# Editing a minibinder against a short chain dehydrogenase

The target is a short chain dehydrogenase from Bacteroidota.

Target sequence: MDVLIANAGVGHFASIENITAEQWKETIDTNLTGVFNSVKAGIDALKKTKGYIITIASLAGTNFFKDGSAYNASKFGLVGFSQAIMLDLRQYGIKVTTIMPGSVASHFNDHTPSDADAWKIQPEDIGEVVEDLLKMNPRALPSKVEIRPTIPGK

Starting binder sequence: MQTFEYGGIEIEVPFFKVKGRVSSFLIKASKIEKDADRDLFIRLTKKALILSIKAFANNEDSITLTD

All structures and effects on binding described here are computed, not measured.

## Step 1: arginine 38 to tryptophan, glutamate 60 to phenylalanine

The binder's helical Arg38 hydrogen-bonds to the backbone of target Leu134, and its loop residue Glu60 grazes target Ser103. What happens when both become aromatic?

The pair is predicted to diminish binding, so the starting design remains the running best. Trp38 rests on target Met1 and Phe60 on target Gly9 and Tyr71. Losing the Leu134 bond and a backbone bond between binder Leu65 and target Ser103 may outweigh these gains.

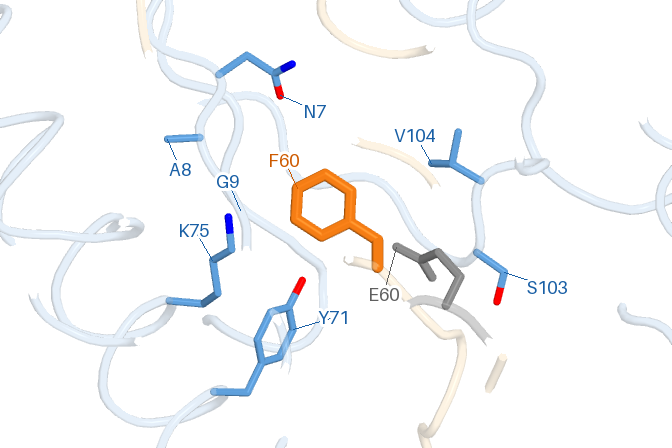
Glutamate 60 to phenylalanine, with the old side chain gray, the new one orange, and target residues including Gly9, Tyr71 and Ser103 blue. Here and below, any dashes link polar atoms that lie close in one sampled model; the text counts only contacts that most of the models share.

## Step 2: leucine 26 to valine

Leu26, on the binder strand that pairs with the target, touches target Leu4. Does a shorter side chain matter?

This edit is predicted to boost binding and joins the running best. Val26 still touches Leu4, and new backbone bonds link binder Ser23 and Ala29 to target Ala8 and Met1, although binder Phe15 loses contacts. Valine branches at its beta carbon and favors strands, which may steady the pairing.

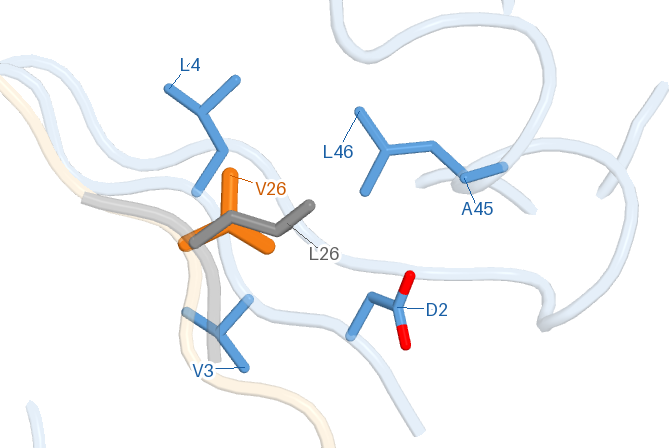
Leucine 26 to valine, beside target Asp2, Val3 and Leu4.

## Step 3: arginine 21 to phenylalanine

On the same binder strand, Arg21 only brushes target Val10. How does a ring fare here?

It is predicted to diminish binding and is dropped. Phe21 scarcely reaches target Thr30, while binder Phe16 loses target Ser38 and Ala41. The ring seems to disturb nearby packing without finding a surface of its own.

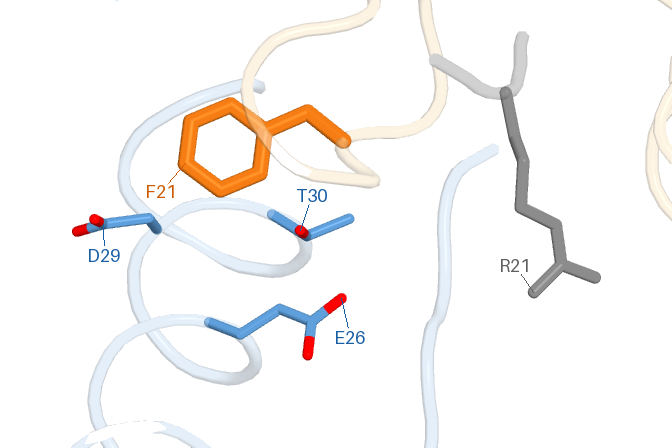
Arginine 21 to phenylalanine near target Glu26, Asp29 and Thr30, with the old binder laid onto the new pose.

## Step 4: lysine 54 to tryptophan

Lys54, on the binder helix, touches target Phe108 and Pro123 and forms a salt bridge with target Glu124. What does trading charge for bulk do?

Predicted binding is about unchanged, and Lys54 stays. Trp54 lies against target Phe108 and His111, so aromatic contact may roughly repay the lost salt bridge.

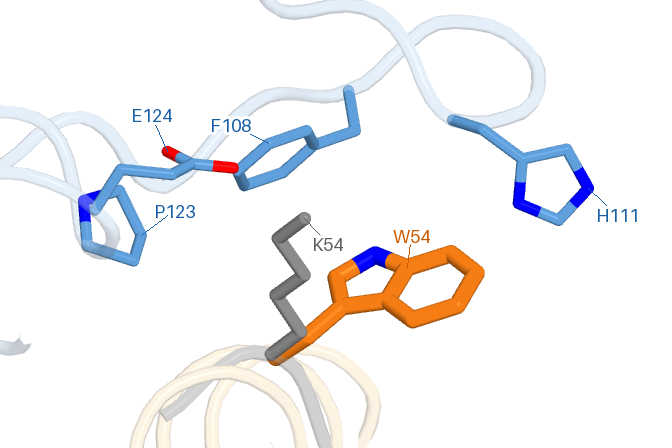
Lysine 54 to tryptophan, with target Phe108, His111, Pro123 and Glu124.

## Step 5: lysine 46 to serine, phenylalanine 56 to asparagine

In the binder helix, Lys46 lies along target Gly127 and Glu128 and pairs with the charge of target Glu131, while Phe56 covers target Ala8, Gly9, Val10 and Thr30. What follows from smaller, polar replacements?

Together they are predicted to diminish binding, and neither is kept. Ser46 hydrogen-bonds to target Gly127 and Glu131, and Asn56 to the backbone of target Asn7. These bonds may not make up for the salt bridge and other lost contacts, though neither edit can be singled out.

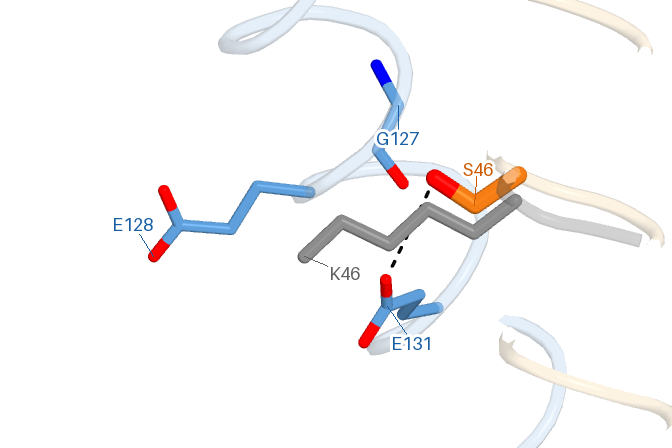
Lysine 46 to serine, facing target Gly127, Glu128 and Glu131.

## Step 6: phenylalanine 41 to tyrosine, alanine 55 to phenylalanine

On the binder helix, Phe41 sits against target Met1 and Val3, and Ala55 has no lasting target contact. What do an added hydroxyl and an added ring bring?

The combination is predicted to diminish binding and is set aside. Tyr41 keeps both partners and hydrogen-bonds to their backbones, while Phe55 finds none. Contacts lost at binder Ile53, Phe56 and Asn58 suggest that the helix sits less snugly.

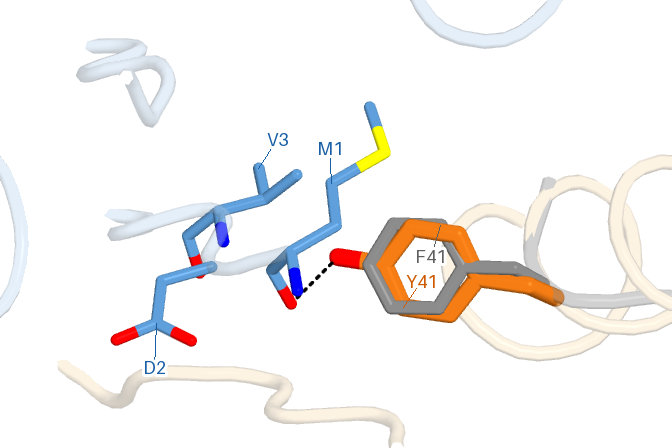
Phenylalanine 41 to tyrosine, beside target Met1, Asp2 and Val3.

## Step 7: phenylalanine 41 to methionine, alanine 55 to tryptophan

What if binder Phe41, against target Met1 and Val3, becomes flexible while the unengaged binder Ala55 grows larger still?

These edits are also predicted to diminish binding, leaving the running best as it is. Met41 touches target Met1 but loses Val3, and Trp55 reaches target His107. Thinner packing at position 41 or bulk at position 55 could be responsible.

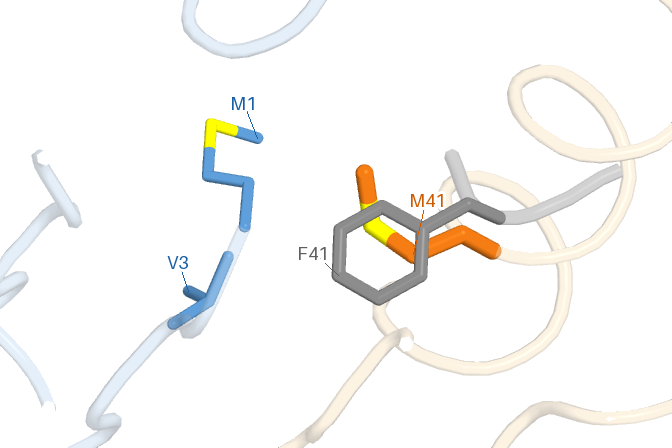
Phenylalanine 41 to methionine, with target Met1 and Val3.

## Step 8: alanine 29 to leucine, phenylalanine 41 to tyrosine

Binder Ala29, on the pairing strand, shares a backbone bond with target Met1, and binder Phe41 touches target Met1 and Val3. What comes of enlarging both?

The pair is predicted to diminish binding greatly and is discarded. Leu29 loses the backbone bond and only skims target Met1 and Asp2. Tyr41 keeps its contacts and bonds to the Met1 backbone. Two larger residues may crowd this end of the strand pairing.

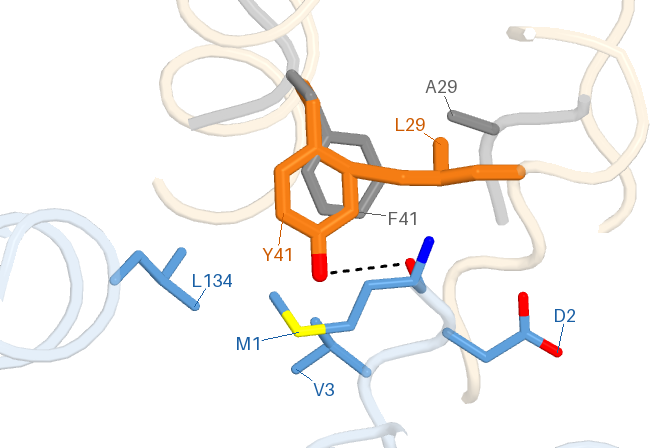
Alanine 29 to leucine and phenylalanine 41 to tyrosine, around target Met1, Asp2, Val3 and Leu134.

## Step 9: phenylalanine 25 to isoleucine

Binder Phe25 meets target Ile5 through both packing and a backbone bond between strands. Does its ring matter?

Predicted binding holds level, and Phe25 stays. Ile25 preserves both interactions, suggesting that another hydrophobic strand former serves equally well.

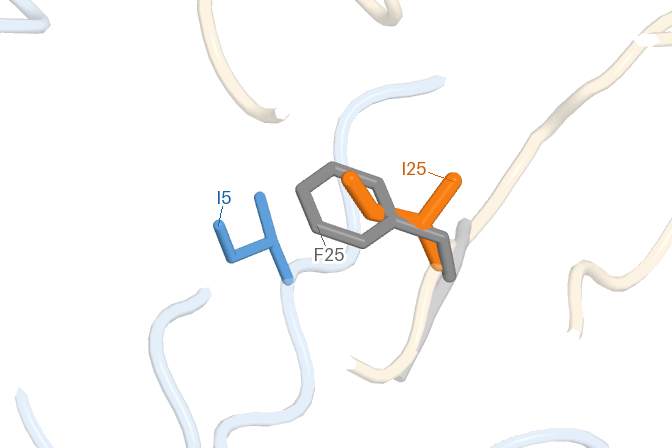
Phenylalanine 25 to isoleucine, against target Ile5.

## Step 10: isoleucine 27 to valine

Further along the binder strand, Ile27 shares a backbone bond with target Val3. What does removing one carbon do?

Modelled binding is essentially unaffected, so Ile27 remains. Val27 keeps the bond, perhaps because it retains the beta branching that suits a strand.

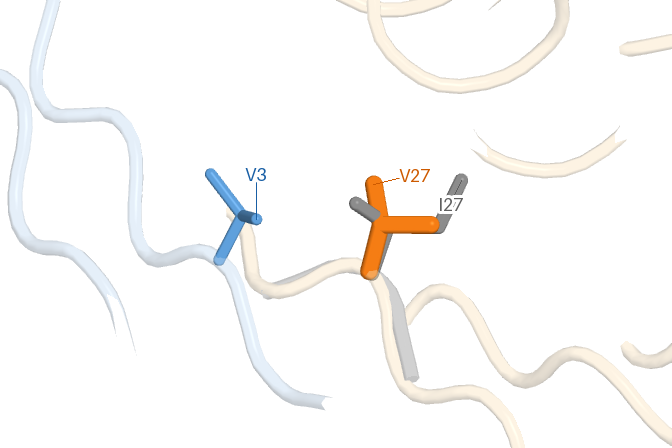
Isoleucine 27 to valine, beside target Val3.

## Step 11: isoleucine 53 to arginine, asparagine 58 to arginine

In the binder helix, Ile53 nestles against target Asn7, Pro123 and Ile126, and Asn58 touches target Phe108. How do two arginines fare?

They are predicted to diminish binding and are not kept. Arg53 retains those neighbors and adds hydrogen bonds to Asn7, while Arg58 leaves Phe108 and hardly reaches target Asp110. Placing a charge beside nonpolar residues may be costly, as may the lost Phe108 contact.

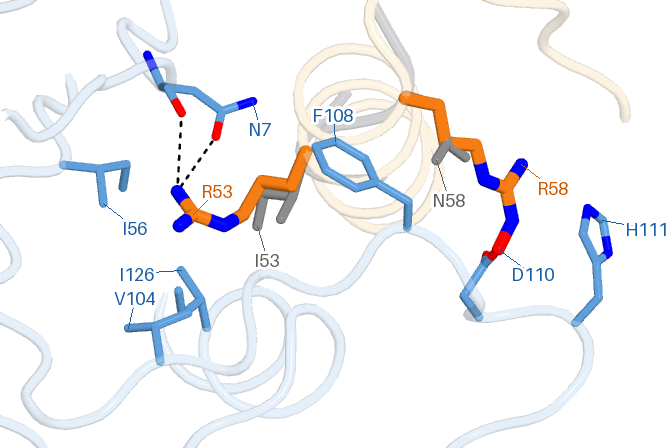
Isoleucine 53 to arginine and asparagine 58 to arginine, near target Asn7, Phe108, Asp110 and Ile126.

## Step 12: phenylalanine 56 to lysine

Binder Phe56 spreads over target Ala8, Gly9, Val10 and Thr30. What happens when a charged chain replaces it?

Predicted binding stays about the same, and the edit is not adopted. Lys56 gives up that packing and hydrogen-bonds to the backbone of target Asn7. The ring appears dispensable, which hints that losing binder Lys46 matters in step 5.

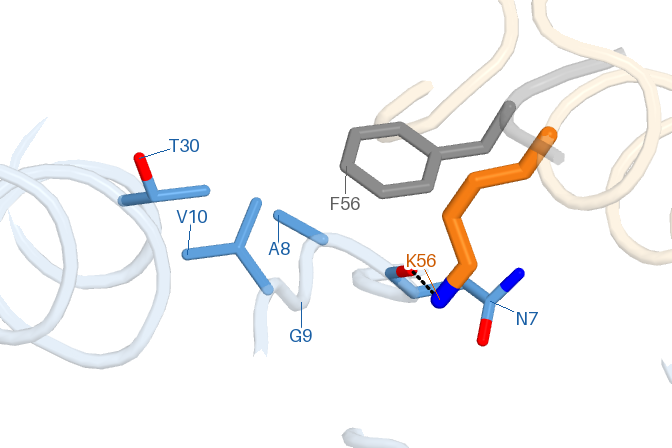
Phenylalanine 56 to lysine, with target Asn7 through Val10 and Thr30.

## Step 13: isoleucine 42 to tryptophan, lysine 54 to aspartate

On the binder helix, Ile42 contacts target Glu131, Leu134 and Lys135, and Lys54 forms its salt bridge with target Glu124. What do added bulk and a reversed charge do?

Jointly they are predicted to diminish binding, so both are dropped. Trp42 loses Glu131, and Asp54 leaves its former partners for target His107. Since step 4 tolerates losing the salt bridge, repulsion from Glu124 or an awkward Trp42 seems a likelier cause.

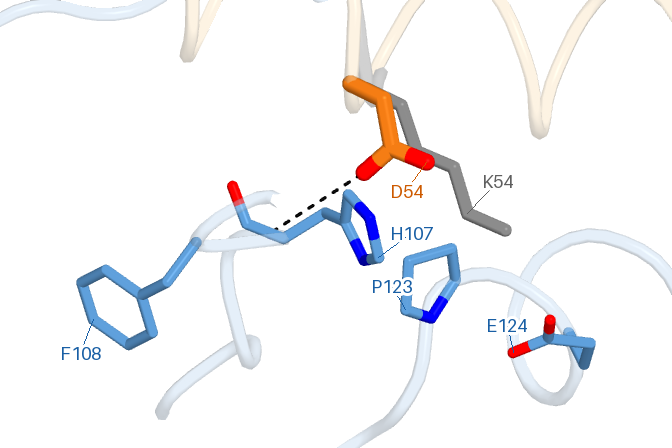
Lysine 54 to aspartate, near target His107, Phe108, Pro123 and Glu124.

## Step 14: isoleucine 27 to leucine

Binder Ile27 pairs with the backbone of target Val3. Does moving its side chain's branch point matter?

The move is predicted to diminish binding, and Ile27 stays. Leu27 keeps the bond, so the contacts offer no explanation. Because valine is tolerated here, a preference for beta branching is plausible.

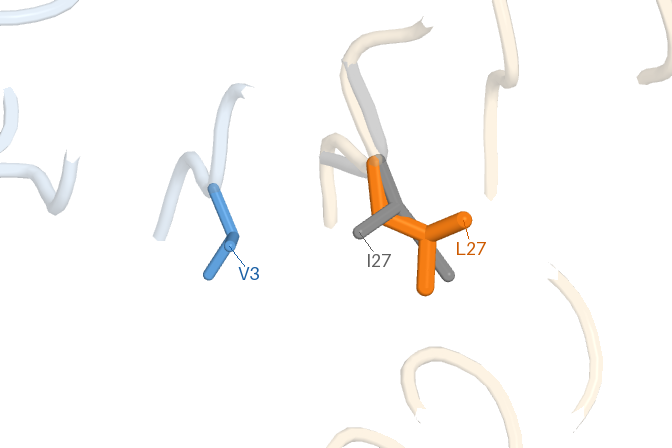
Isoleucine 27 to leucine, beside target Val3.

## Step 15: lysine 17 to arginine

Lys17, on a neighboring binder strand, makes no persistent target contact. What does a different positive residue change?

The prediction shows no real change, and Lys17 remains. Arg17 likewise stays clear of the target, which probably explains the indifference.

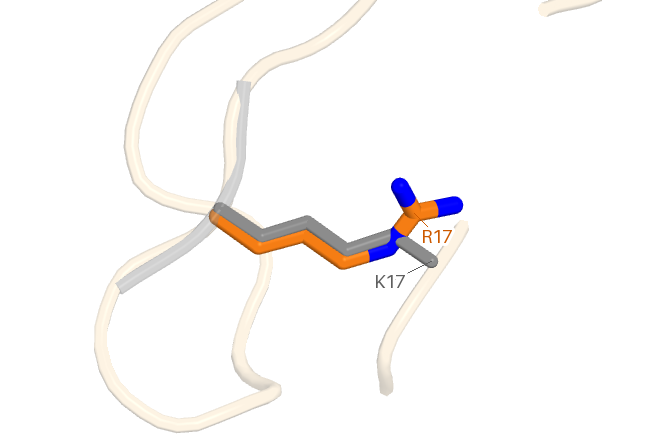
Lysine 17 to arginine, with no target residue close enough to draw.

## Step 16: isoleucine 53 to valine, alanine 57 to leucine

Binder Ile53 touches target Asn7, Pro123 and Ile126, while binder Ala57, a helical turn away, grazes target Ser106 and Phe108. What if one shrinks and the other grows?

This exchange is predicted to diminish binding and is left behind. Val53 retains only Pro123, and Leu57 presses more fully on Ser106 and Phe108. The larger residue may hinder the helix from seating, but the two effects are not separated.

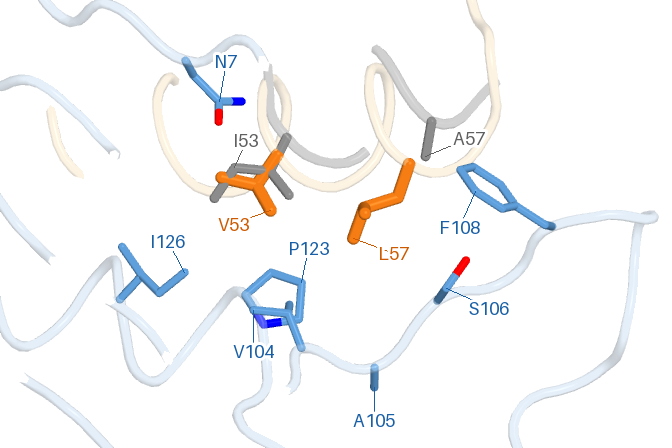
Isoleucine 53 to valine and alanine 57 to leucine, among target Asn7, Ser106, Phe108, Pro123 and Ile126.

## Step 17: serine 52 to alanine, phenylalanine 56 to isoleucine

In the binder helix, Ser52 hydrogen-bonds to target Asn7, and Phe56 covers target Ala8 through Val10 and Thr30. What results from smaller, nonpolar residues at both?

The pair is predicted to boost binding greatly and enters the running best. Ala52 has no stable target contact and Ile56 merely brushes Asn7, but the binder shifts. Its strand changes register, so binder Phe25 pairs with target Asn7 and binder Ile27 with target Ile5. Binder Lys19 gains salt bridges to target Glu22 and Glu26, and binder Val18 also reaches Glu26. The edits probably permit a better overall fit, though neither can take the credit alone.

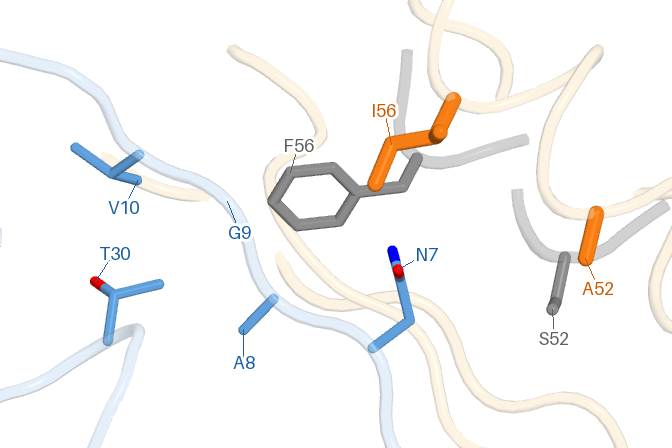
Serine 52 to alanine and phenylalanine 56 to isoleucine, near target Asn7 through Val10 and Thr30.

## Step 18: isoleucine 53 to alanine

In the shifted arrangement, binder Ile53 leans on target Pro123 and Ile126. What does trimming it to a methyl group do?

Predicted binding is about even, and Ile53 stays. Ala53 touches only Pro123, suggesting that the Ile126 contact contributes little in this arrangement.

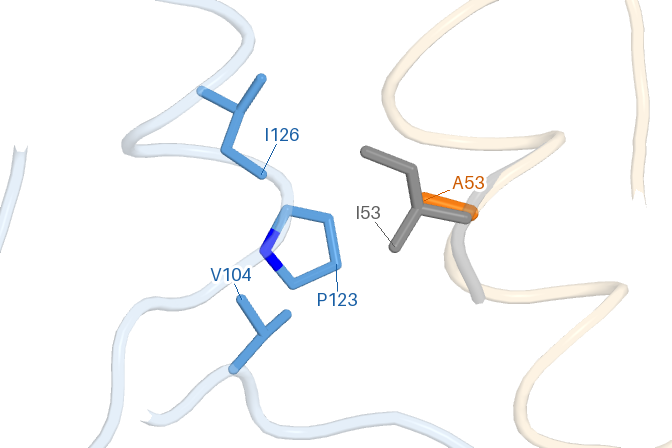
Isoleucine 53 to alanine, with target Val104, Pro123 and Ile126.

## The resulting design

The best design overall comes from step 17 and carries leucine 26 to valine, serine 52 to alanine and phenylalanine 56 to isoleucine. Together these are predicted to boost binding greatly over the start, with a confidently modelled interface.

Final sequence: MQTFEYGGIEIEVPFFKVKGRVSSFVIKASKIEKDADRDLFIRLTKKALILAIKAIANNEDSITLTD

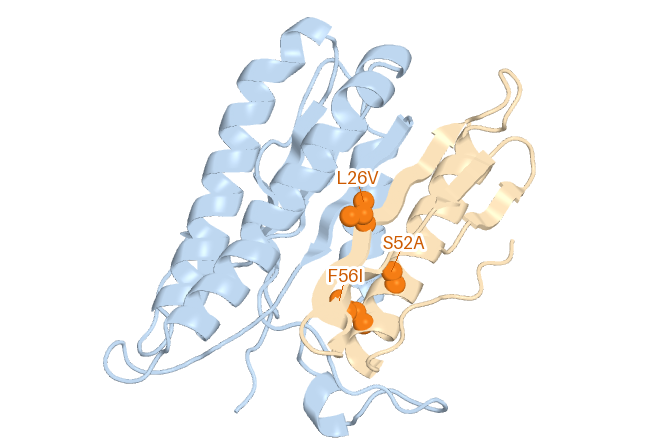
The whole final complex, with the target pale blue, the binder pale orange, and side chains that differ from the start as orange spheres.

## What this target wants from a binder

The predictions favor a binder strand, spanning positions 23 to 31, that pairs through its backbone with the target's N-terminal strand. Beta-branched residues suit it, with valine preferred to leucine at 26 and isoleucine or valine to leucine at 27. Position 25 accepts phenylalanine or isoleucine. All these comparisons precede the change in register.

They also favor a helix with a hydrophobic face. Binder Phe41 meets target Val3, while binder Ile42, Thr45, Leu49, Ile50 and Ile53 line the target helix from Pro123 to Lys135. Around this core, binder lysines meet acidic target residues: Lys19 with Glu22 and Glu26, Lys46 with Glu131, and the more replaceable Lys54 with Glu124. The largest predicted gain comes from modest nonpolar residues at binder positions 52 and 56 together.

On the binder, the predictions argue against phenylalanine at 21 and leucine at 27. Less certainly, because the edits come in pairs, they discourage added bulk at 29, 42, 55 and 57, arginine at 53 and 58, aspartate at 54, and replacing Arg38, Phe41 or Lys46. Overall, they favor a well-seated strand and helix over extra local hydrogen bonds.